A cysteine in a loop marks this site on the target, a phospholipase/carboxylesterase/thioesterase domain-containing protein from Gammaproteobacteria. Around it, helices and loops present a mix of nonpolar and acidic side chains.

Target sequence: MLEVIEIEPANKATASVIWLHGLGADGHDFEQIVPMLELPETIPARFILPHAPEREVTINNGERMRAWYDFIPHSETEGKNDIETSRQQICELIAIEQDRGIDPGRIILAGFSQGGVIALHTAMRHDVRLAGVIALSTYLYDAAATEQEMNDANLALPILIAHGKFDPTIPIMRAATSRENLIRMGYDVRWFDYDMEHQVCVPEVEEISRFIQEIL

Starting binder, a nanobody: QVQLVESGGGSVQAGGSLRLSCVASGDSKKILVVGWFRQAPGKEREGVAALEIIGRNTYYADSVKGRFTVSLDNAKNTVYLQMNSLKPEDTALYYCAATKEPVIRWDDPEEYDYWGQGTQVTVSA

The predicted pose of the binder on its target:
């Protein structure tokens, strides 16, 4: 069971957003986005900010840090087992929110960088209808496998994709390719790019807020 | 609009530590980046450290990496610069700076829109 930071809305929660951080970070990294979203009280959403497990990361000389998966350059099996383990851990968080009375159709999976990979990977395969996905500065892992493994429960799911035009960590082309594949698979993809690098900007946060208000 | 107030400066012997604070007030909710800059007598203002409020990415000048740490206290709306193993070369007037835009060059003063008045740090041999 992942450790999480929880941010409760002012009114009793009727929705949840599970927000996954990037490589080497922790659940605090996106804590400040919640007040910045300025969600109205008519959308009482709980934010769940899990801490990724600590693991050795190959590109950082095996250094232990919080990571959803180990990235192994030039490997076709790049972190596949780690990604599947992380998917199962996020499915546990979804089940907990359902046990707390949250309709899964009002649960959003959100993530940045590595966390976005897991958010997409999980939502595409999840066997109960979710509200949508927020995929920031990220990409779709293994589009061919996703097309074979995608679950009908989440057909046409709304997906927000946002990316920095000058992102040196994940070149925008990877996000653009992910967008094309997700559209081909029938998802409702909303694309936004910004004059920034591997970062978050205010217009992006405002767009995320509009997206949340639209789908919840 | 946004007001930034630094504190925590002072005099310390080499090898000592200080913690600087930067408190933001006014229309500060949408600040995305806080940077620490310093200016020694006869030198240009230089970037020391920066923190992205969302994502918590940090940046450090090579001269302070491993010795200085930037952090955020959400409850107090305060950004700290913890300065350890201080050297006489760290003597300078230290400024807090902020912007509501993502930065490309974290150490370029022109990327920052709001500035504090500065707090003096003096490190004696």
């Amino acid at each position: 069971m992942l450790e999480v930071i929880e941010i409760e809305p002012a009114n009793k929660a009727t929705a949840s957003v599970i927000w996954l951080h990037g490589l080497g970070a922790d659940g605090h990294d996106f804590e400040q986005i919640v007040p910045m979203l300025e969600l109205p009280e008519t959308i009482p959403a709980r934010f769940i900010l899990p801490h990724a497990p600590e693991r050795e990361v190959t590109i950082n000389n095996g250094e232990r840090m919080r990571a959803w998966y180990d990235f192994i350059p030039h490997s076709e099996t790049e972190g596949k087992n780690d990604i599947e383990t992380s998917r199962q851990q996020i499915c546990e968080l979804i089940a907990i929110e359902q046990d707390r009375g949250i309709d899964p159709g009002r649960i959003i999976l959100a993530g940045f960088s590595q966390g976005g990979v897991i958010a997409l990977h999980t939502a595409m395969r999840h066997d109960v209808r979710l509200a949508g996905v927020i995929a920031l500065s990220t990409y779709l892992y293994d589009a061919a496998a996703t097309e074979q493994e995608m679950n009908d429960a989440n057909l046409a799911l709304p997906i927000l994709i946002a990316h920095g035009k000058f992102d040196p960590t994940i070149p925008i082309m990877r996000a653009a390719t992910s967008r094309e594949n997700l559209i081909r698979m029938g998802y409702d993809v909303r694309w936004f790019d910004y004059d920034m690098e591997h970062q978050v900007c205010v217009p992006e946060v405002e767009e995320i807020s509009r997206f949340i208000q639209e789908i919840l | 609009q946004v007001q930034l107030v630094e504190s925590g400066g002072g005099s310390v012997q080499a090898g000592g530590s200080l913690r600087l604070s930067c408190v933001a007030s006014g229309d500060s909710k949408k600040i995305l980046v806080v940077g620490w800059f310093r200016q020694a007598p006869g030198k240009e203002r230089e970037g020391v450290a920066a923190l992205e409020i969302i994502g918590r990415n940090t940046y450090y000048a090579d001269s302070v990496k491993g010795r200085f740490t930037v952090s955020l206290d959400n409850a107090k709306n305060t950004v700290y610069l913890q300065m350890n193993s201080l050297k006489p070369e760290d003597t300078a007037l230290y400024y807090c700076a902020a912007t509501k835009e993502p930065v490309i060059r974290w150490d370029d003063p022109e990327e920052y829109d709001y500035w504090g008045q500065g707090t003096q740090v003096t490190v004696s041999a």

Residues are numbered sequentially along each chain, not by an antibody scheme, and CDR1 to CDR3 are the nanobody's binding loops. Every structure, gain, loss and tie here is computed rather than measured.

## Trial 1: Lys30 and Pro102

Will mutating lysine 30 to isoleucine and proline 102 to threonine let the binder engage the target more strongly? No, less strongly, by prediction. In CDR1, Ile30 loses lysine's packing against target Val202 and its salt bridge to Glu206. In CDR3, Thr102 trades proline's fit against target Met196, Gln199 and Cys201 for a hydrogen bond to the Val200 backbone. Either mutation could be responsible, and neither is kept.

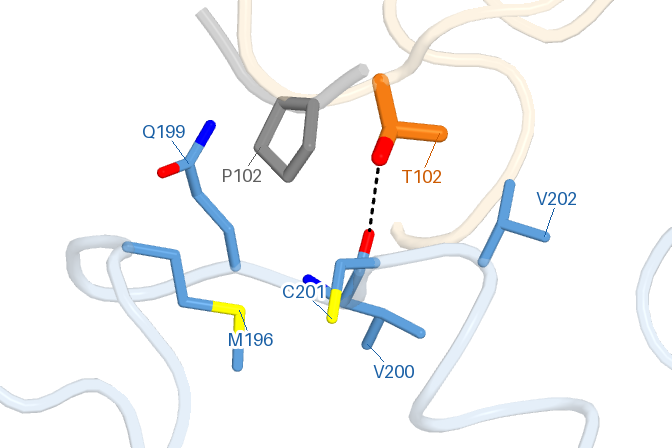
Proline 102 to threonine, with the old side chain gray, the new one orange, and target residues including Met196, Val200 and Cys201 blue. Throughout, dashed lines are the polar contacts of just the one model drawn; the text counts only contacts that most of the models share.

## Trial 2: Ile53 and Lys100

If isoleucine 53 to aspartate and lysine 100 to leucine were introduced, would binding suffer? Yes, predicted binding would suffer. The nanobody shifts to a different pose, with position 53 leaving target Gln32 to hydrogen-bond with the backbone of target His74. Leu100 loses lysine's glancing contact with target Val202. Both are dropped, their separate effects unknown.

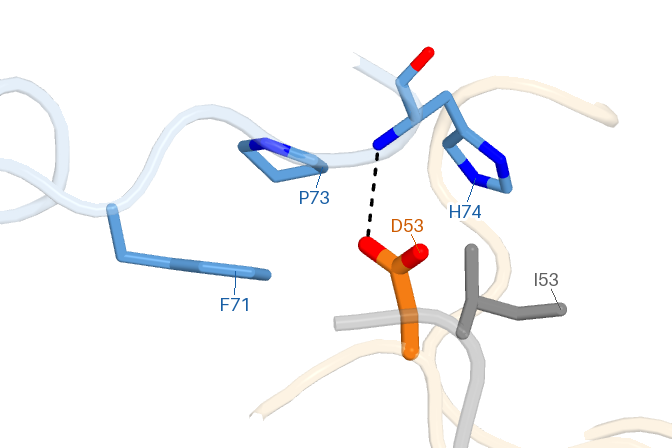
Isoleucine 53 to aspartate near target Phe71, Pro73 and His74, with the old binder overlaid on the new pose.

## Trial 3: Lys30

Is binding diminished in the lysine 30 to phenylalanine variant? No, it is predicted to be enhanced. The ring gives up the salt bridge to target Glu206 but keeps Val202 and adds Met36 and Glu38. Covering this partly nonpolar surface probably outweighs the lost charge pair. The mutation is carried forward.

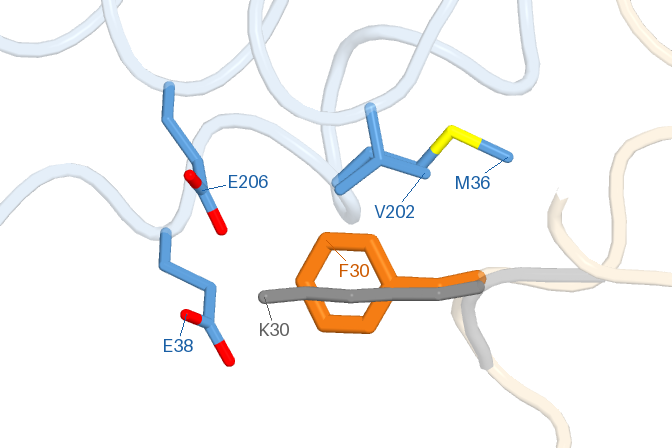
Lysine 30 to phenylalanine beside target Met36, Glu38, Val202 and Glu206.

## Trial 4: Arg105

Would arginine 105 to serine give a better binder than the best design so far? No, an equivalent one is expected. Neither side chain makes lasting contact with the target, which may explain why size and charge matter little. Arg105 stays.

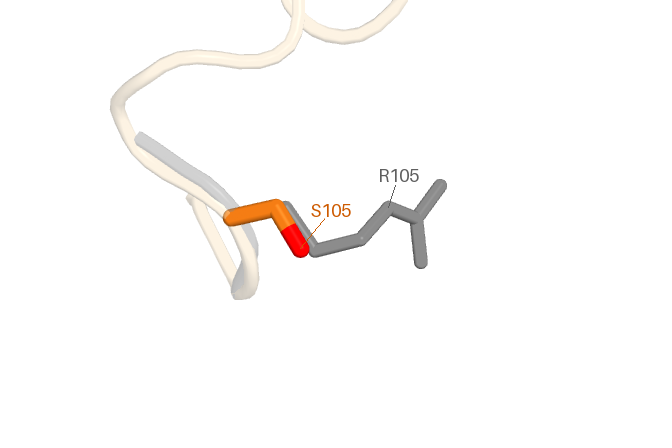
Arginine 105 to serine, with no target residue close enough to draw.

## Trial 5: Lys29

Does lysine 29 to arginine raise, lower or preserve binding? It lowers predicted binding. Both form a salt bridge with target Glu38, but only lysine also lies against Pro35 and Met36. That packing seems to count alongside the charge, and Lys29 remains.

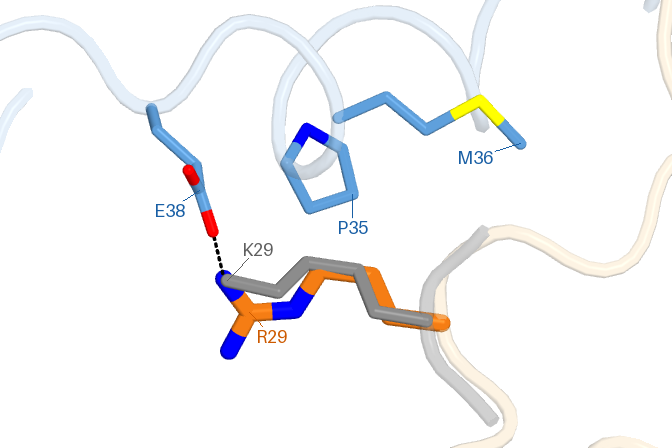
Lysine 29 to arginine beside target Pro35, Met36 and Glu38.

## Trial 6: Trp106

Does tryptophan 106 to phenylalanine impair binding? No, modelled binding is left intact. Neither ring consistently reaches the target, so there is apparently little to lose at the interface. Trp106 is retained.

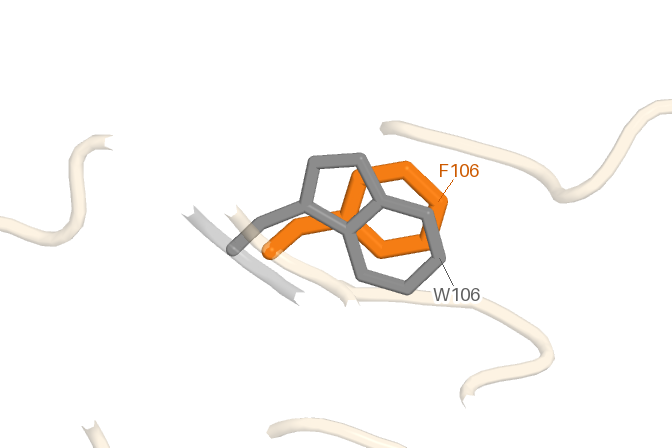
Tryptophan 106 to phenylalanine, with no target residue nearby.

## Trial 7: Ile54

Will isoleucine 54 to arginine let the binder engage more strongly? No, far less strongly, the prediction says. Ile54, in CDR2, nestles among target Phe30, Gln32, Ile33, Met36 and Val200. The variant cannot be placed reliably, plausibly because this mostly hydrophobic pocket suits a long, charged side chain poorly. Ile54 stays.

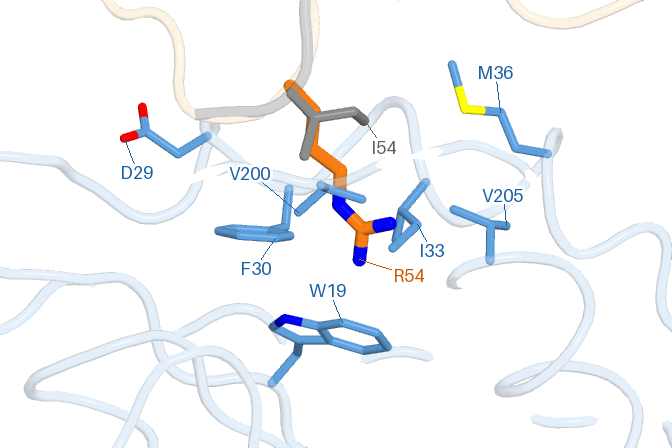
Isoleucine 54 to arginine, overlaid on the earlier pose among target Phe30, Ile33, Met36 and Val200.

## Trial 8: Ile53

If isoleucine 53 to valine were introduced, would binding suffer? No, it is expected to hold steady. Both rest against target Gln32, so isoleucine's extra carbon appears dispensable. With nothing gained, Ile53 remains.

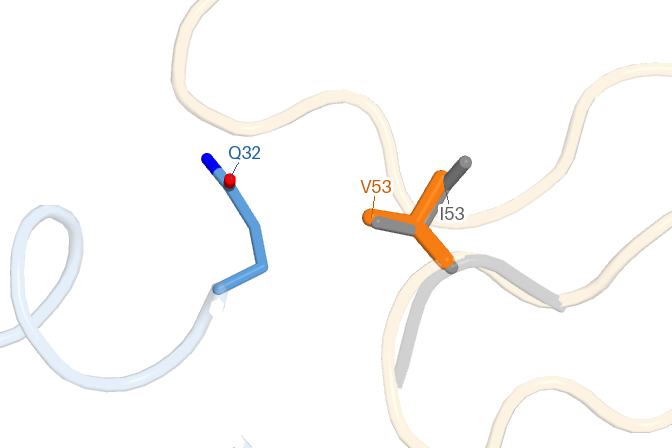
Isoleucine 53 to valine beside target Gln32.

## Trial 9: Pro102

Is binding diminished in the proline 102 to leucine variant? Yes, computed binding is greatly diminished. Proline fits against target Met196, Gln199 and Cys201, whereas leucine yields no dependable complex. Being nonpolar seems insufficient, and proline's compact shape or its restraint on the backbone may be needed. Pro102 stays.

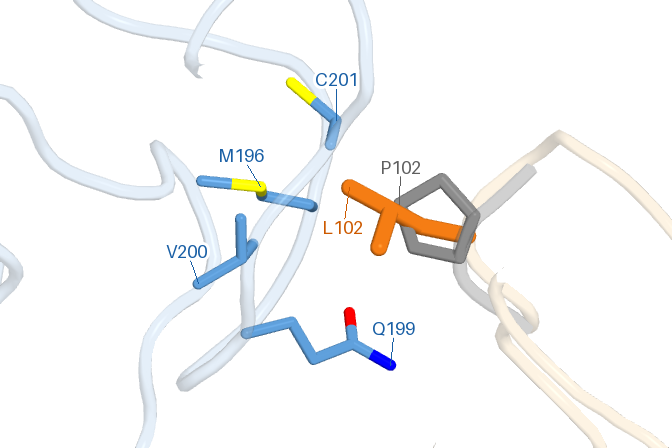
Proline 102 to leucine, overlaid on the earlier pose beside target Met196, Gln199 and Cys201.

## Trial 10: Arg56

Would arginine 56 to glutamine give a better binder? No, a worse one is predicted. Arginine lies along target His28 and Asp29, while glutamine offers only a hydrogen bond to the His28 backbone. That probably fails to replace the packing and the positive charge near an acidic residue. Arg56 is retained.

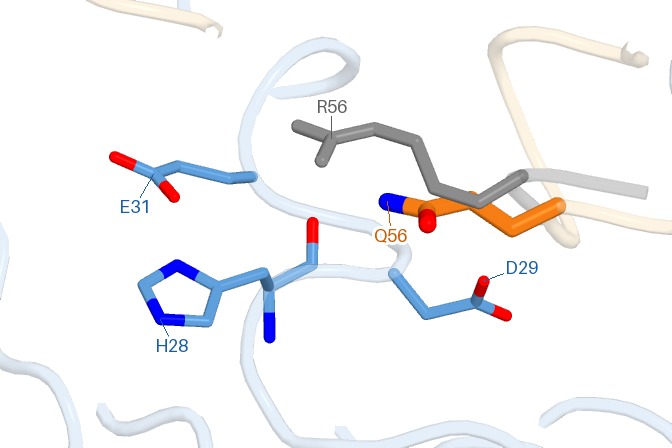
Arginine 56 to glutamine beside target His28, Asp29 and Glu31.

## Trial 11: Ile54 and Pro102

Do isoleucine 54 to tyrosine and proline 102 to tyrosine together raise, lower or preserve binding? They lower predicted binding sharply. The original residues fit the target's pocket around Ile33 and its loop around Gln199, but the variant has no trustworthy placement. Bulky rings may crowd either spot or both. Neither is kept.

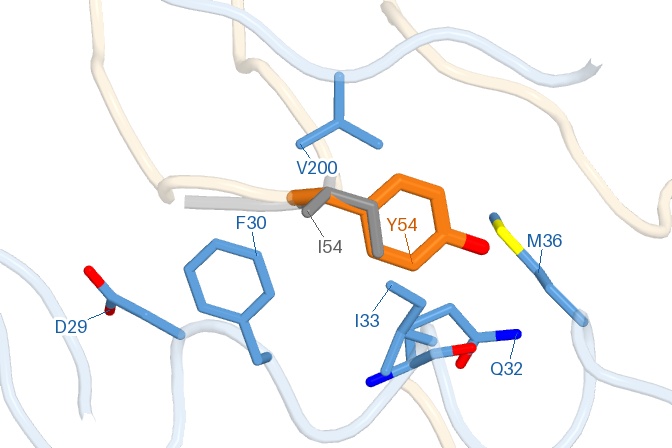
Isoleucine 54 to tyrosine, overlaid on the earlier pose among target Phe30, Ile33 and Met36.

## Trial 12: Asn57 and Ile104

Do asparagine 57 to arginine and isoleucine 104 to phenylalanine impair binding? No, they improve modelled binding. Asn57 has no stable partner, whereas Arg57 reaches the backbone of target His198 with a hydrogen bond. Phe104 keeps isoleucine's contact with target Glu197 and adds Phe166 and Met196, natural neighbours for an aromatic ring. Either or both could explain the gain, and both are carried forward.

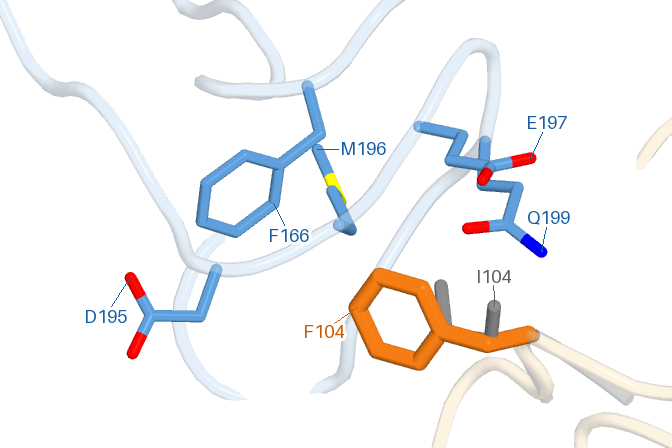
Isoleucine 104 to phenylalanine beside target Phe166, Met196 and Glu197.

## Trial 13: Gly55

Will glycine 55 to proline let the binder engage more strongly? Yes, more strongly, by prediction. Glycine makes a backbone hydrogen bond with target Asp29. Proline instead presses against target Phe30, Phe112 and Val200, while binder Arg56 takes over the backbone bond and leaves target His28. The likely benefit is more buried nonpolar surface with the polar link preserved. Pro55 is adopted.

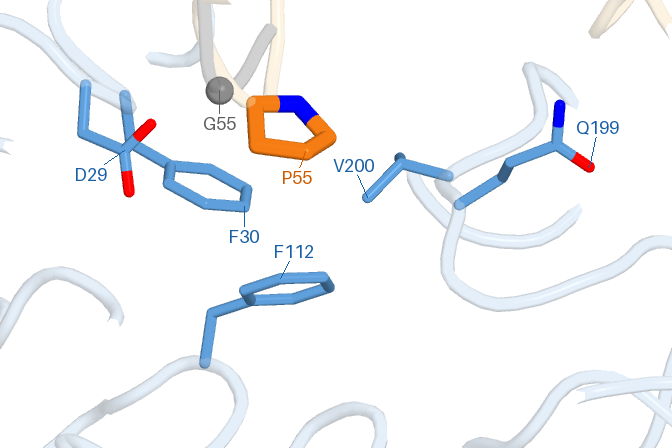
Glycine 55 to proline beside target Asp29, Phe30, Phe112 and Val200.

## Trial 14: Pro102

If proline 102 to glycine were introduced, would binding suffer? Yes, predicted binding would suffer badly. Of proline's contacts with target Met196, Gln199 and Cys201, only a brush with Gln199 survives. Removing the ring probably leaves a gap and loosens CDR3. Pro102 stays.

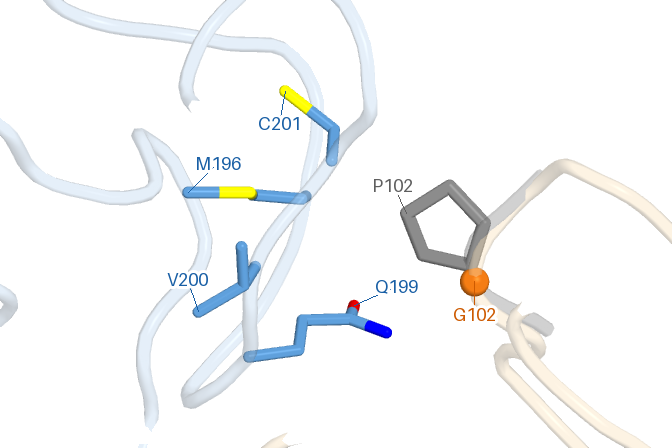
Proline 102 to glycine beside target Met196, Gln199 and Cys201.

## Trial 15: Leu32

Is binding diminished in the leucine 32 to tyrosine variant? Yes, computed binding falls steeply. Leucine, in CDR1, sits between target Met36, Cys201 and Val202, while tyrosine meets Val200 instead. Its larger, polar-tipped ring probably cannot fit the same nonpolar space. Leu32 remains.

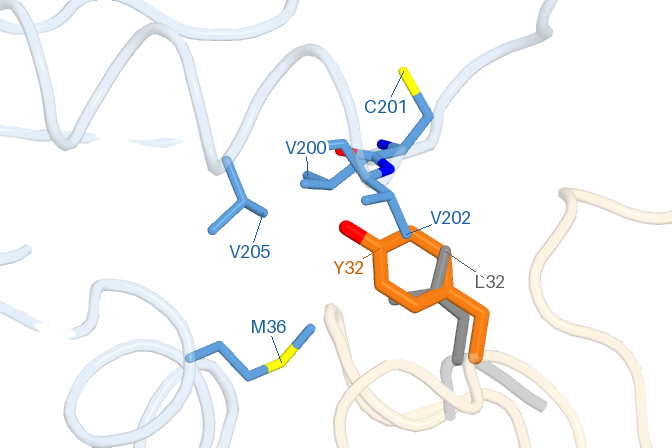
Leucine 32 to tyrosine among target Met36, Val200, Cys201 and Val202.

## Trial 16: Phe30 and Pro55

Would reverting phenylalanine 30 to lysine and proline 55 to glycine give a better binder? No, a far worse one is expected. Lys30 regains its salt bridge to target Glu206 but loses Met36 and Glu38. Gly55 recovers its bond to target Asp29 but gives up target Phe30, Phe112 and Val200. Binder Arg57 also releases target His198. The restored polar contacts seem a poor exchange, and both reversions are discarded.

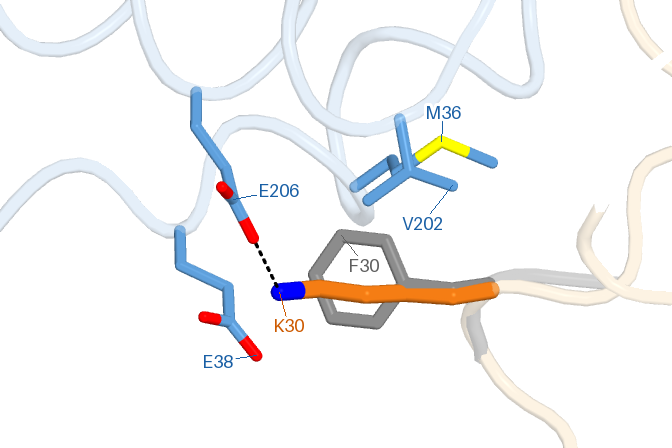
Phenylalanine 30 to lysine beside target Met36, Glu38, Val202 and Glu206.

## Trial 17: Phe30

Does mutating the binder's phenylalanine 30 to arginine raise, lower or preserve binding? It preserves predicted binding. Like the ring, arginine covers target Met36 and Val202. It adds a hydrogen bond to the Met36 backbone and salt bridges to target Glu38 and Glu206, but binder Lys29 loses its hold on Glu38. These changes may cancel out. The binder keeps Phe30.

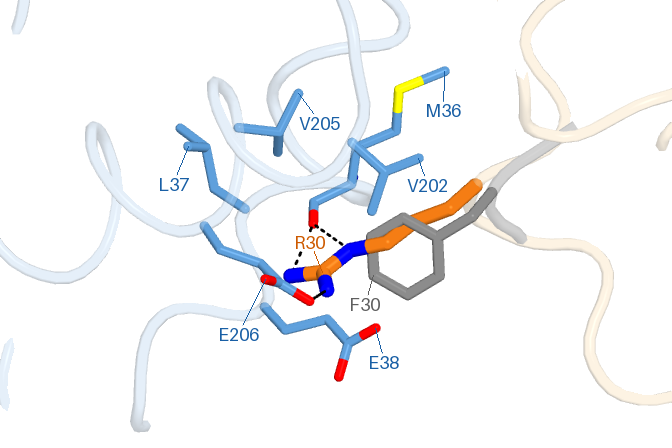
Phenylalanine 30 to arginine beside target Met36, Glu38, Val202 and Glu206.

## What the target wants

The best design overall comes from trial 13 and is predicted to bind far better than the start. It carries lysine 30 to phenylalanine, glycine 55 to proline, asparagine 57 to arginine and isoleucine 104 to phenylalanine.

Final sequence: QVQLVESGGGSVQAGGSLRLSCVASGDSKFILVVGWFRQAPGKEREGVAALEIIPRRTYYADSVKGRFTVSLDNAKNTVYLQMNSLKPEDTALYYCAATKEPVFRWDDPEEYDYWGQGTQVTVSA

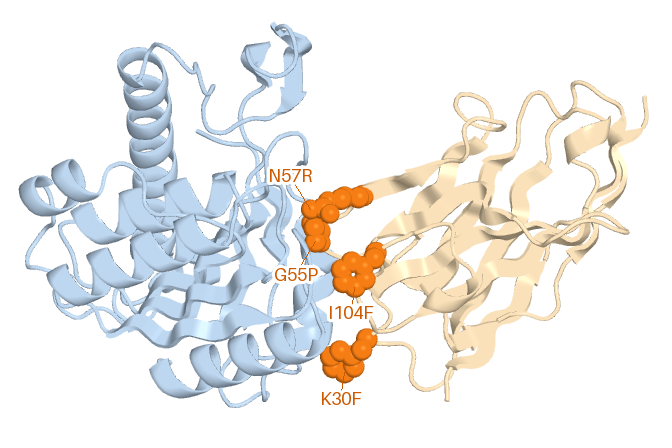
The final complex, with the target pale blue, the binder pale orange and the side chains that differ from the start as orange spheres.

The predictions favor compact nonpolar side chains at the heart of the interface: binder Leu32 between target Met36 and Cys201, binder Ile54 and Pro55 around target Phe30 and Val200, and binder Pro102 against the target's Met196 to Cys201 loop.

Around these, they favor phenylalanine or arginine at binder position 30, both of which span target Met36, Glu38 and Val202. Binder Lys29 and Arg56 supply packing and positive charge beside acidic residues, and binder Arg57 and Phe104 are favored as a pair. Valine at 53, serine at 105 and phenylalanine at 106 make little difference.

The predictions argue most strongly against tyrosine at binder position 32, arginine at 54, and replacing Pro102 with anything tried, larger or smaller. They also discourage giving up close packing for a lone hydrogen bond or salt bridge.